# Recognition of a nucleotide adenylyltransferase by a helical minibinder

An arginine stood out in the binding site, meeting its partner through a salt bridge, hydrogen bonds and contact with an aromatic ring. It belonged to the target, a probable nicotinate-nucleotide adenylyltransferase from Bacillales, and the partner was an 83-residue, three-helix minibinder. All structures and binding outcomes described here were computed, not measured.

Target sequence: MKRIGIIGGTFDPPHFGHLLIAEQALEECELDEVWFMPTRIPPHKQGSNLCTDEERIEMVERAIESNPSFRLMLVEFERQGPSYTIDTIKELRSRYKDHSFYFIIGGDMIEYLPKWKDIDELLLMVTFVGVKRPGHPCKSIYSNDVILLEAPQLEISSTEIRERLFNGRSVRYLLPDSVICYIKEQGIYGKG

Starting binder: GAEFDRRYFEVESALEDLFSVIEGLPWEKNQASLNEIYRLYNEAKGAAETDEDRENLADAKSIAEYYAGDIAEQKRKQLYGNQ

Structure prediction before any mutation:
């Protein structure tokens, strides 16, 4: 039975905060792999300074290429329309019957997990892994299906990276150099 | 103009951020974020100077309405679910 972590997101762009959480879950939960699963975004037409789905996929590939335990998973791009986690997990379980799935989420989402669509059904199919800062107890969460990890976190957001790039500011050390190079080559995130 | 470009980028970026967390947050927080997006949209609209500016805003508004549908479904589920 392979133990597979899943980290979802738009990855617009991917950054060291994503990579760190994935690595910590990989180690602490003794996972075999972590799958980076980009979410399809509704299509933008003209005039957008944001990246395309294809550009986000390329950025994730570059961000993870040096780690053999990390993989890209494009299952949410194989469906039309919006994807809910319950639907994605059902598809993954159907395709990979010999895998156990661990869905990795950040600290800000842990307390809202009970409000997810079909969460009771989802908890029967996947183990959630919440990563939070040391010394920040979560007293309201009780479940045998939720693993809480305390680990150092980086205060890095894609929003700030996009804003810095739009304004011509440095993003060095917030995300991998290979991703930064790609962003600049394609002219993603604006005018600077 | 440069004023519109910056305000439009703020709208696009906020839409992206909302989409990335919409399932993970309660409907009240998602609605508050969407309301802020409408505020940013109106500021960008006030700065629009060209037909291209207005077309870009129409596209952003369409995406916001898509998210409004998702939030409404989330609200319905949380208020009228089987629990």
């Amino acid at each position: 039975m392979k133990r597979i972590g899943i980290i979802g997101g738009t990855f617009d762009p991917p950054h060291f905060g994503h990579l760190l959480i994935a690595e910590q879950a990989l180690e602490e939960c003794e996972l075999d792999e972590v799958w980076f699963m980009p979410t399809r975004i509704p299509p933008h037409k003209q005039g957008s300074n944001l990246c395309t789905d294809e550009e986000r996929i390329e950025m994730v590939e570059r961000a993870i290429e040096s780690n053999p335990s990390f993989r890209l998973m494009l299952v949410e791009f194989e469906r039309q329309g919006p994807s809910y986690t319950i639907d994605t997990i059902k598809e993954l379980r159907s395709r990979y019957k010999d895998h156990s799935f661990y869905f990795i989420i950040g600290g800000d989402m842990i307390e809202y997990l009970p409000k997810w669509k079909d969460i009771d059904e989802l908890l029967l199919m996947v183990t959630f892994v919440g990563v939070k800062r040391p010394g920040h107890p979560c007293k309201s969460i009780y479940s045998n299906d939720v693993i809480l990890l305390e680990a150092p976190q980086l205060e890095i957001s894609s929003t700030e990276i996009r804003e810095r790039l739009f304004n011509g500011r440095s993003v060095r050390y917030l995300l991998p150099d290979s991703v930064i190079c790609y962003i600049k080559e394609q002219g993603i995130y604006g005018k600077g | 103009g440069a004023e519109f470009d910056r305000r439009y980028f703020e709208v696009e970026s906020a839409l992206e951020d909302l989409f990335s967390v919409i399932e993970g947050l309660p409907w009240e927080k998602n609605q508050a974020s969407l309301n802020e997006i409408y505020r940013l949209y109106n500021e960008a609209k006030g700065a629009a100077e060209t037909d291209e500016d207005r077309e870009n805003l129409a596209d952003a508004k369409s995406i916001a309405e898509y998210y409004a549908g998702d939030i409404a479904e989330q609200k319905r589920k949380q208020l009228y679910g089987n629990q």

That arginine, R162, faced the binder's first helix. Each candidate was made by changing the best binder so far, called the reference, and was compared with it.

## 1. F9S, E12M, V21A and K29E

Swapping in F9S, E12M, V21A and K29E left a far weaker predicted binder. In helix 1, F9 had rested against target N49, R162, F166 and Y189, E12 had hydrogen-bonded to target S48 and N49, and V21 had touched target M109. In helix 2, K29 had leaned on target Y112. The candidate could not be placed reliably, so lost packing was only a plausible explanation.

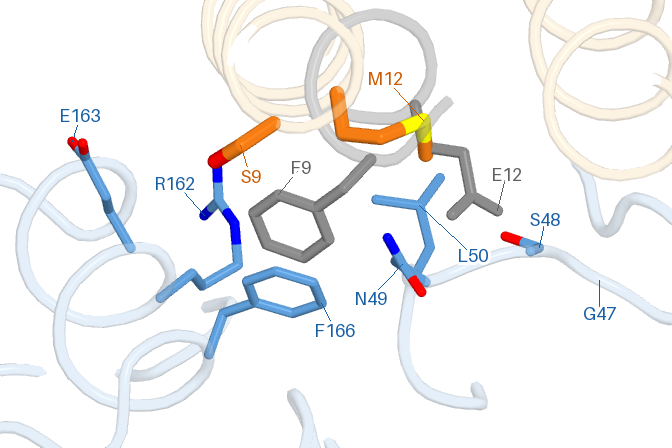
E12M and F9S near target S48, N49, R162 and F166, with old side chains gray, new ones orange and target residues blue. In every panel, a dashed line is a polar contact in that particular model; the text counts only contacts that most of the models share.

## 2. Y8I, E16M, S20D and K77W

Introducing Y8I, E16M, S20D and K77W greatly raised predicted affinity. Methionine at position 16 removed a negative charge beside target D12 and reached the nonpolar target residues I41 and L50. Binder D20 added hydrogen bonds to target T10, including its backbone. In helix 3, W77 lay against target K115, W116 and K117, while I8 in helix 1 only grazed target N49. Charge relief, hydrogen bonding and packing could all have contributed. This candidate became the reference.

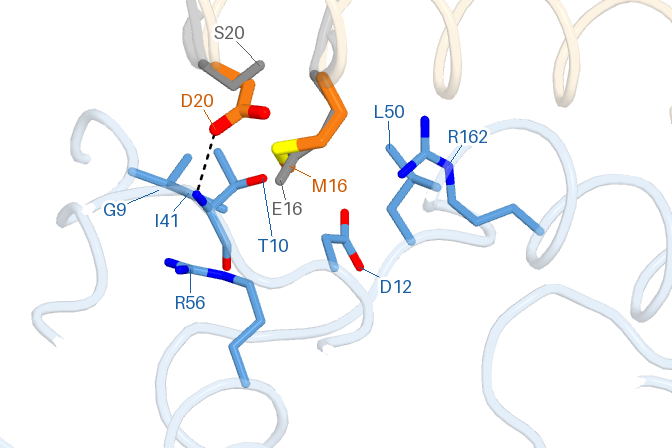
E16M and S20D near target T10, D12, I41 and L50.

## 3. E12K

Swapped into the reference, E12K did not appreciably alter modelled binding. Lysine still lay along target S48 and L50, with a hydrogen bond to the backbone of S48 instead of N49. The sign of the charge apparently mattered little here, and the reference was kept.

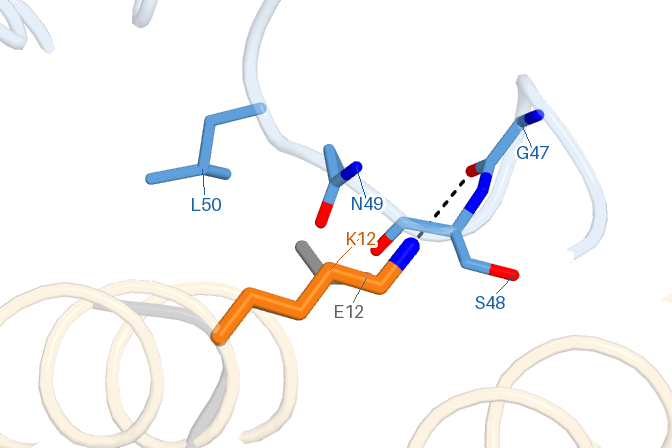
E12K beside target S48, N49 and L50.

## 4. D70M

D70M, compared with the reference, was predicted to enhance affinity. The aspartate in helix 3 had made no lasting contact, whereas methionine settled against target Y84. A flexible, nonpolar side chain probably suited that aromatic ring, and the change was carried forward.

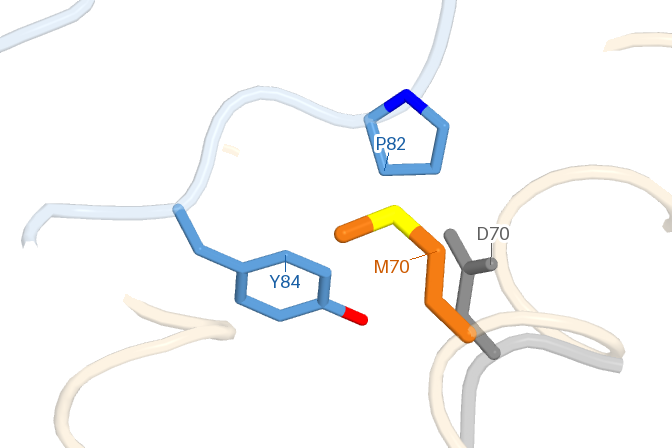
D70M beside target P82 and Y84.

## 5. E12L, E23T, P26F and D59Y

The computed verdict on E12L, E23T, P26F and D59Y was a large loss in affinity. Binder positions 12 and 23 gave up hydrogen bonds to target N49 and T85, respectively. In the binder's loop, F26 reached a hydrophobic patch around target M109 and W116, and Y59 in helix 3 added contacts with target S48 and L50. The pose shifted, however, suggesting that the new packing came at the expense of the existing fit.

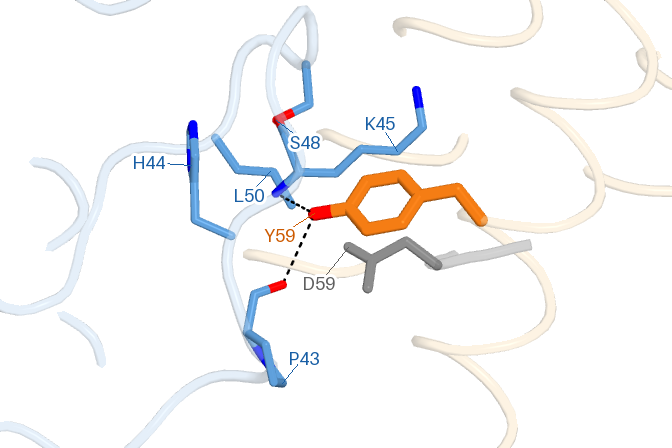
D59Y near target H44, K45, S48 and L50.

## 6. M16E, N56V, D59E and Y67Q

Swapping in M16E, N56V, D59E and Y67Q made the binder much weaker in the prediction. Glutamate at position 16 again placed a like charge beside target D12. In helix 3, E59 lost the hydrogen bond to the target's K45 backbone, Q67 lost the tyrosine's contact with target P42, and V56 found no steady partner. Repulsion and a looser third helix may both have counted.

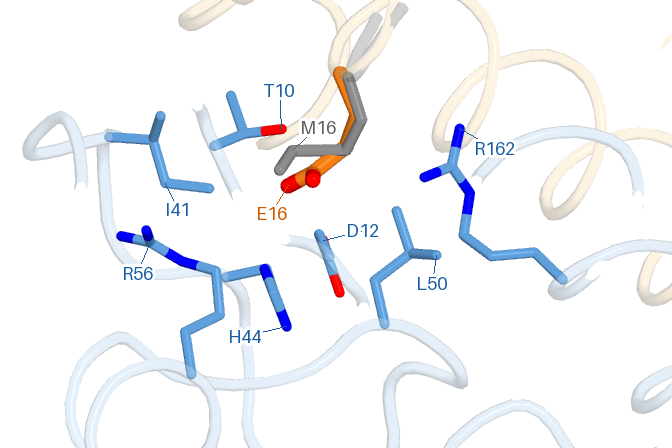
M16E near target T10, D12, I41 and L50.

## 7. M16Y, E23V, P26Y and D59S

Introducing M16Y, E23V, P26Y and D59S sharply lowered predicted affinity. Binder Y16 gained a hydrogen bond to the target's C51 backbone but left target T10, and V23 could not supply the glutamate's hydrogen bonds to target T85. Binder Y26 kept the proline's partners, and S59 kept the bond to target K45 but not the packing. No single change could be blamed.

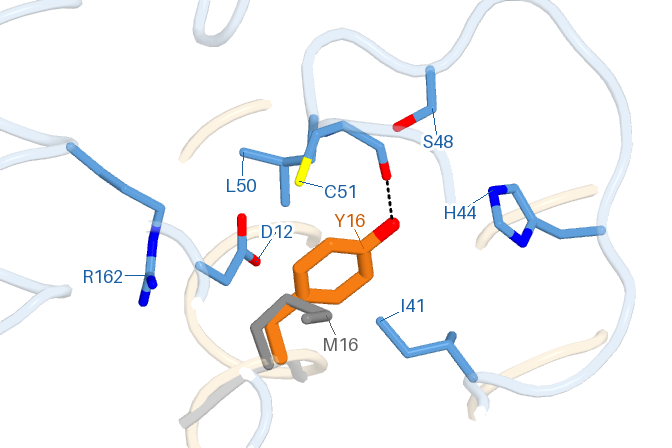
M16Y near target D12, I41, L50 and C51.

## 8. F19A and E55L

Placed in the reference, F19A and E55L boosted modelled binding. The phenylalanine in helix 1 had touched target T10 and the stretch from T39 to P42, whereas alanine merely brushed T10 and I41. Position 55 in helix 3 had no steady contact before or after. Although binder M70 now also reached target P82, the contacts did not readily explain the gain. Both changes entered the reference.

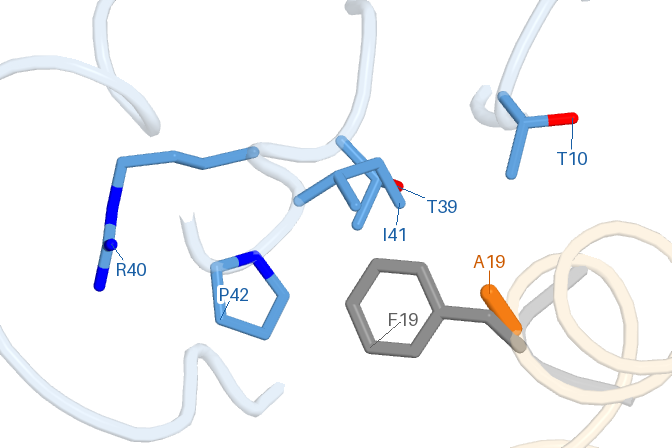
F19A near target T10, R40, I41 and P42.

## 9. E12Q, E23Q, R54Y and L55A

E12Q, E23Q, R54Y and L55A together were predicted to roughly preserve affinity. Binder Q12 lost target N49 but kept L50. Binder Q23 stayed against target Y84 and bonded to the target's S83 backbone in place of T85, perhaps a compensating exchange. Positions 54 and 55 remained largely clear of the target. The reference stood.

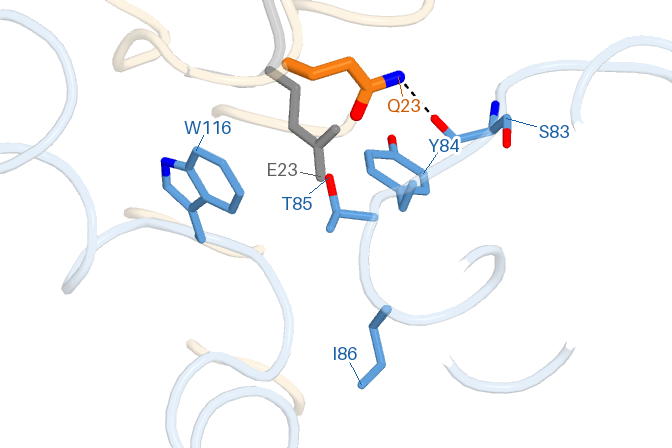
E23Q near target S83, Y84, T85 and W116.

## 10. F9N, D17S, I63E and N82E

For F9N, D17S, I63E and N82E, the prediction was a large drop in affinity. The changes removed both the aromatic ring and the salt-bridging aspartate that had met target R162, along with an isoleucine in helix 3 that had touched target H44. Binder N82, near the chain's end, had had no steady partner. No dependable pose emerged, so disruption around the arginine remained an inference.

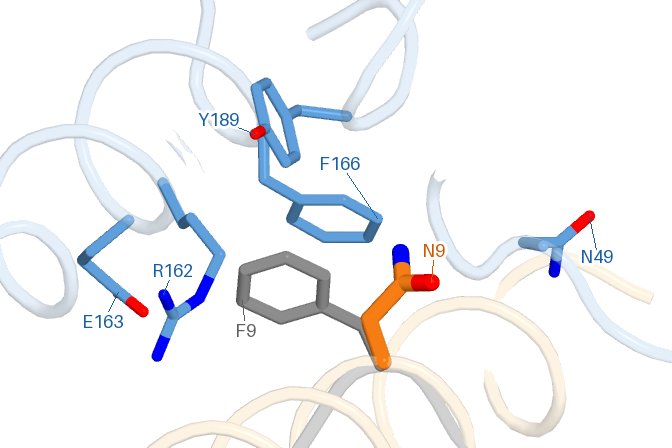
F9N, laid onto the reference pose, near target R162, E163 and F166.

## 11. M16E and Y67I

Swapping in M16E and Y67I gave a weaker predicted binder. Binder E16 formed a hydrogen bond to target T10 and a salt bridge with target R56, but sat near the target's acidic D12 and no longer touched I41. Binder I67 fell out of contact with target P42. The new polar bonds seemingly did not cover these costs.

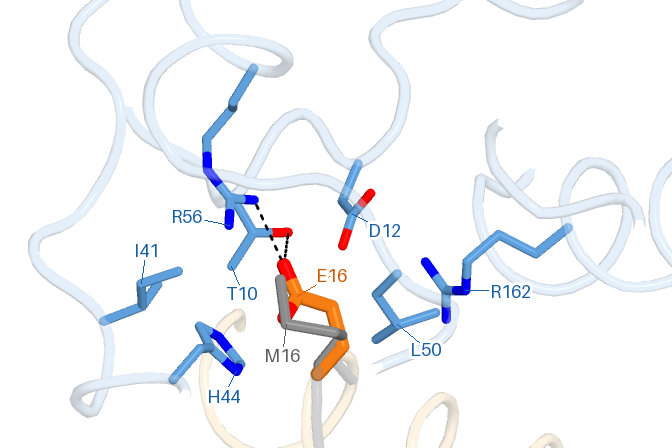
M16E near target T10, D12, R56 and R162.

## 12. M16Y and Y67Q

Introducing M16Y and Y67Q lowered computed affinity. Binder Y16 retained target D12, I41 and L50 but not T10, and Q67 did not hold target P42. Binder D59 also lost its bond to the target's K45 backbone. A poorly fitting ring at position 16, a missing ring at 67, or both could have been responsible.

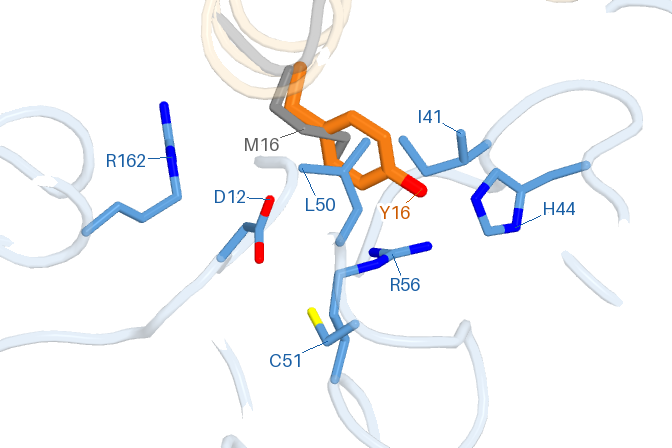
M16Y near target D12, I41 and L50.

## 13. D5A, E23Q, S62A and W77R

Brought into the reference, D5A, E23Q, S62A and W77R left predicted binding about the same. Binder Q23 again bonded to the target's S83 backbone. Binder R77 lost target Y84 but kept the tryptophan's contacts with target K115 and K117, which may have sufficed. Positions 5 and 62 had little or no contact. None of the changes was retained.

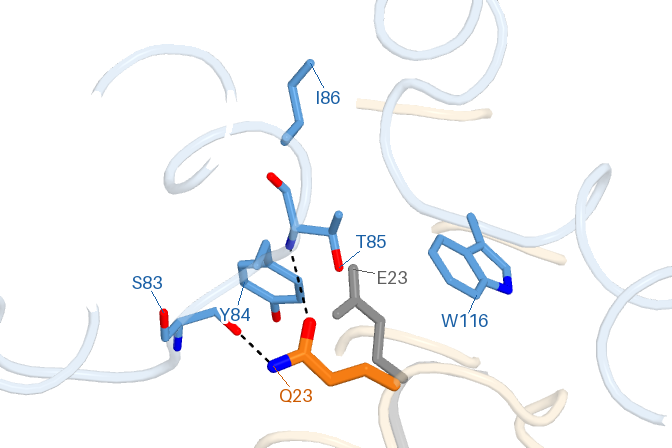
E23Q beside target S83, Y84 and T85.

## 14. M16Y, K29G, Y67V and N82H

M16Y, K29G, Y67V and N82H were predicted to reduce affinity greatly. Binder positions 16, 29 and 67 parted from target T10, Y112 and P42, respectively, while position 82 stayed free. Glycine might also have destabilized helix 2, although its effect was not isolated.

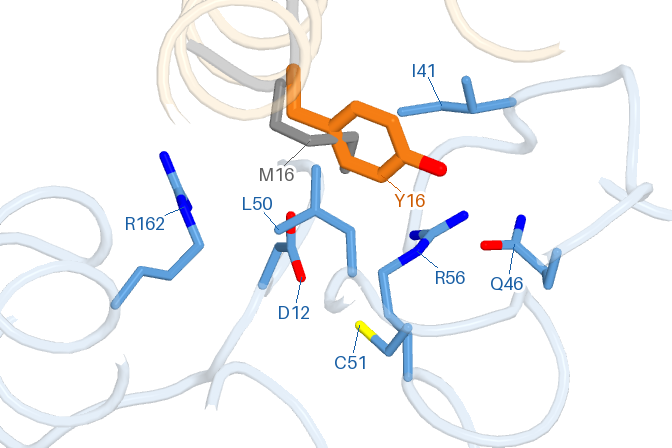
M16Y near target D12, I41, Q46 and L50.

## 15. F9L and D20E

The modelled result of F9L and D20E was a large loss in affinity. Leucine kept contact with target F166 but no longer reached R162 or E163. The longer glutamate still hydrogen-bonded to target T10 but ceased to nestle against it. Both changes preserved broad chemical character, which suggested that shape mattered at one position or both.

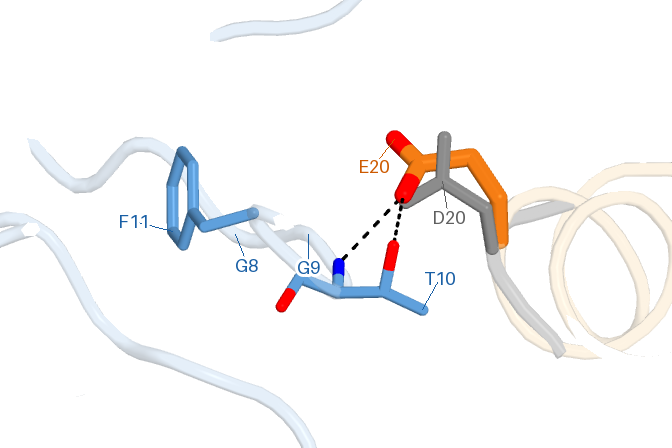
D20E beside target G9, T10 and F11.

## What the predictions favored

The best design was candidate 8, which carried Y8I, E16M, F19A, S20D, E55L, D70M and K77W and was predicted to bind far better than the start.

Final binder: GAEFDRRIFEVESALMDLADVIEGLPWEKNQASLNEIYRLYNEAKGAAETDEDRLNLADAKSIAEYYAGMIAEQKRWQLYGNQ

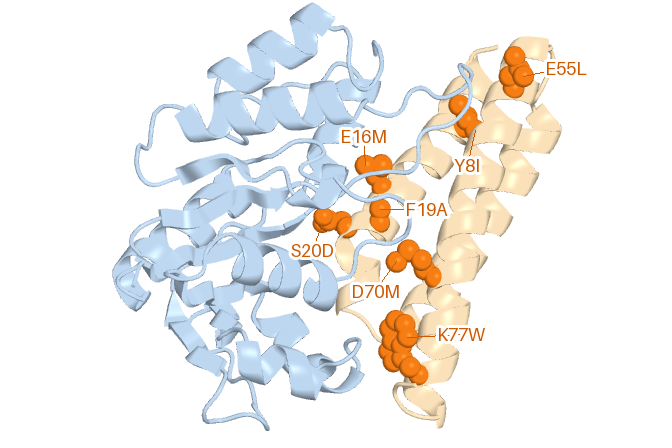
The final complex, with the target pale blue, the binder pale orange and side chains that differ from the start as orange spheres.

Along binder helix 1, the predictions favored aromatic F9 and acidic D17 around target R162, uncharged, flexible M16 beside target D12, I41 and L50, and the short carboxylate of D20 at target T10. Alanine sufficed at position 19. Position 23 accepted glutamate or glutamine, both able to hydrogen-bond near target Y84, and position 12 tolerated either charge.

In helix 3, they favored nonpolar M70 against target Y84, the only gain traced to a single change. The better designs also held aromatic Y67 on target P42, hydrogen-bonding D59 at target K45, and a large hydrogen-bond donor at position 77 near target K115.

The predictions disfavored combinations that removed the rings at binder positions 9 or 67, put glutamate or tyrosine at 16, or paired a short, branched residue at 23 with an aromatic one at 26. Those changes always came in groups, so their individual costs remained uncertain.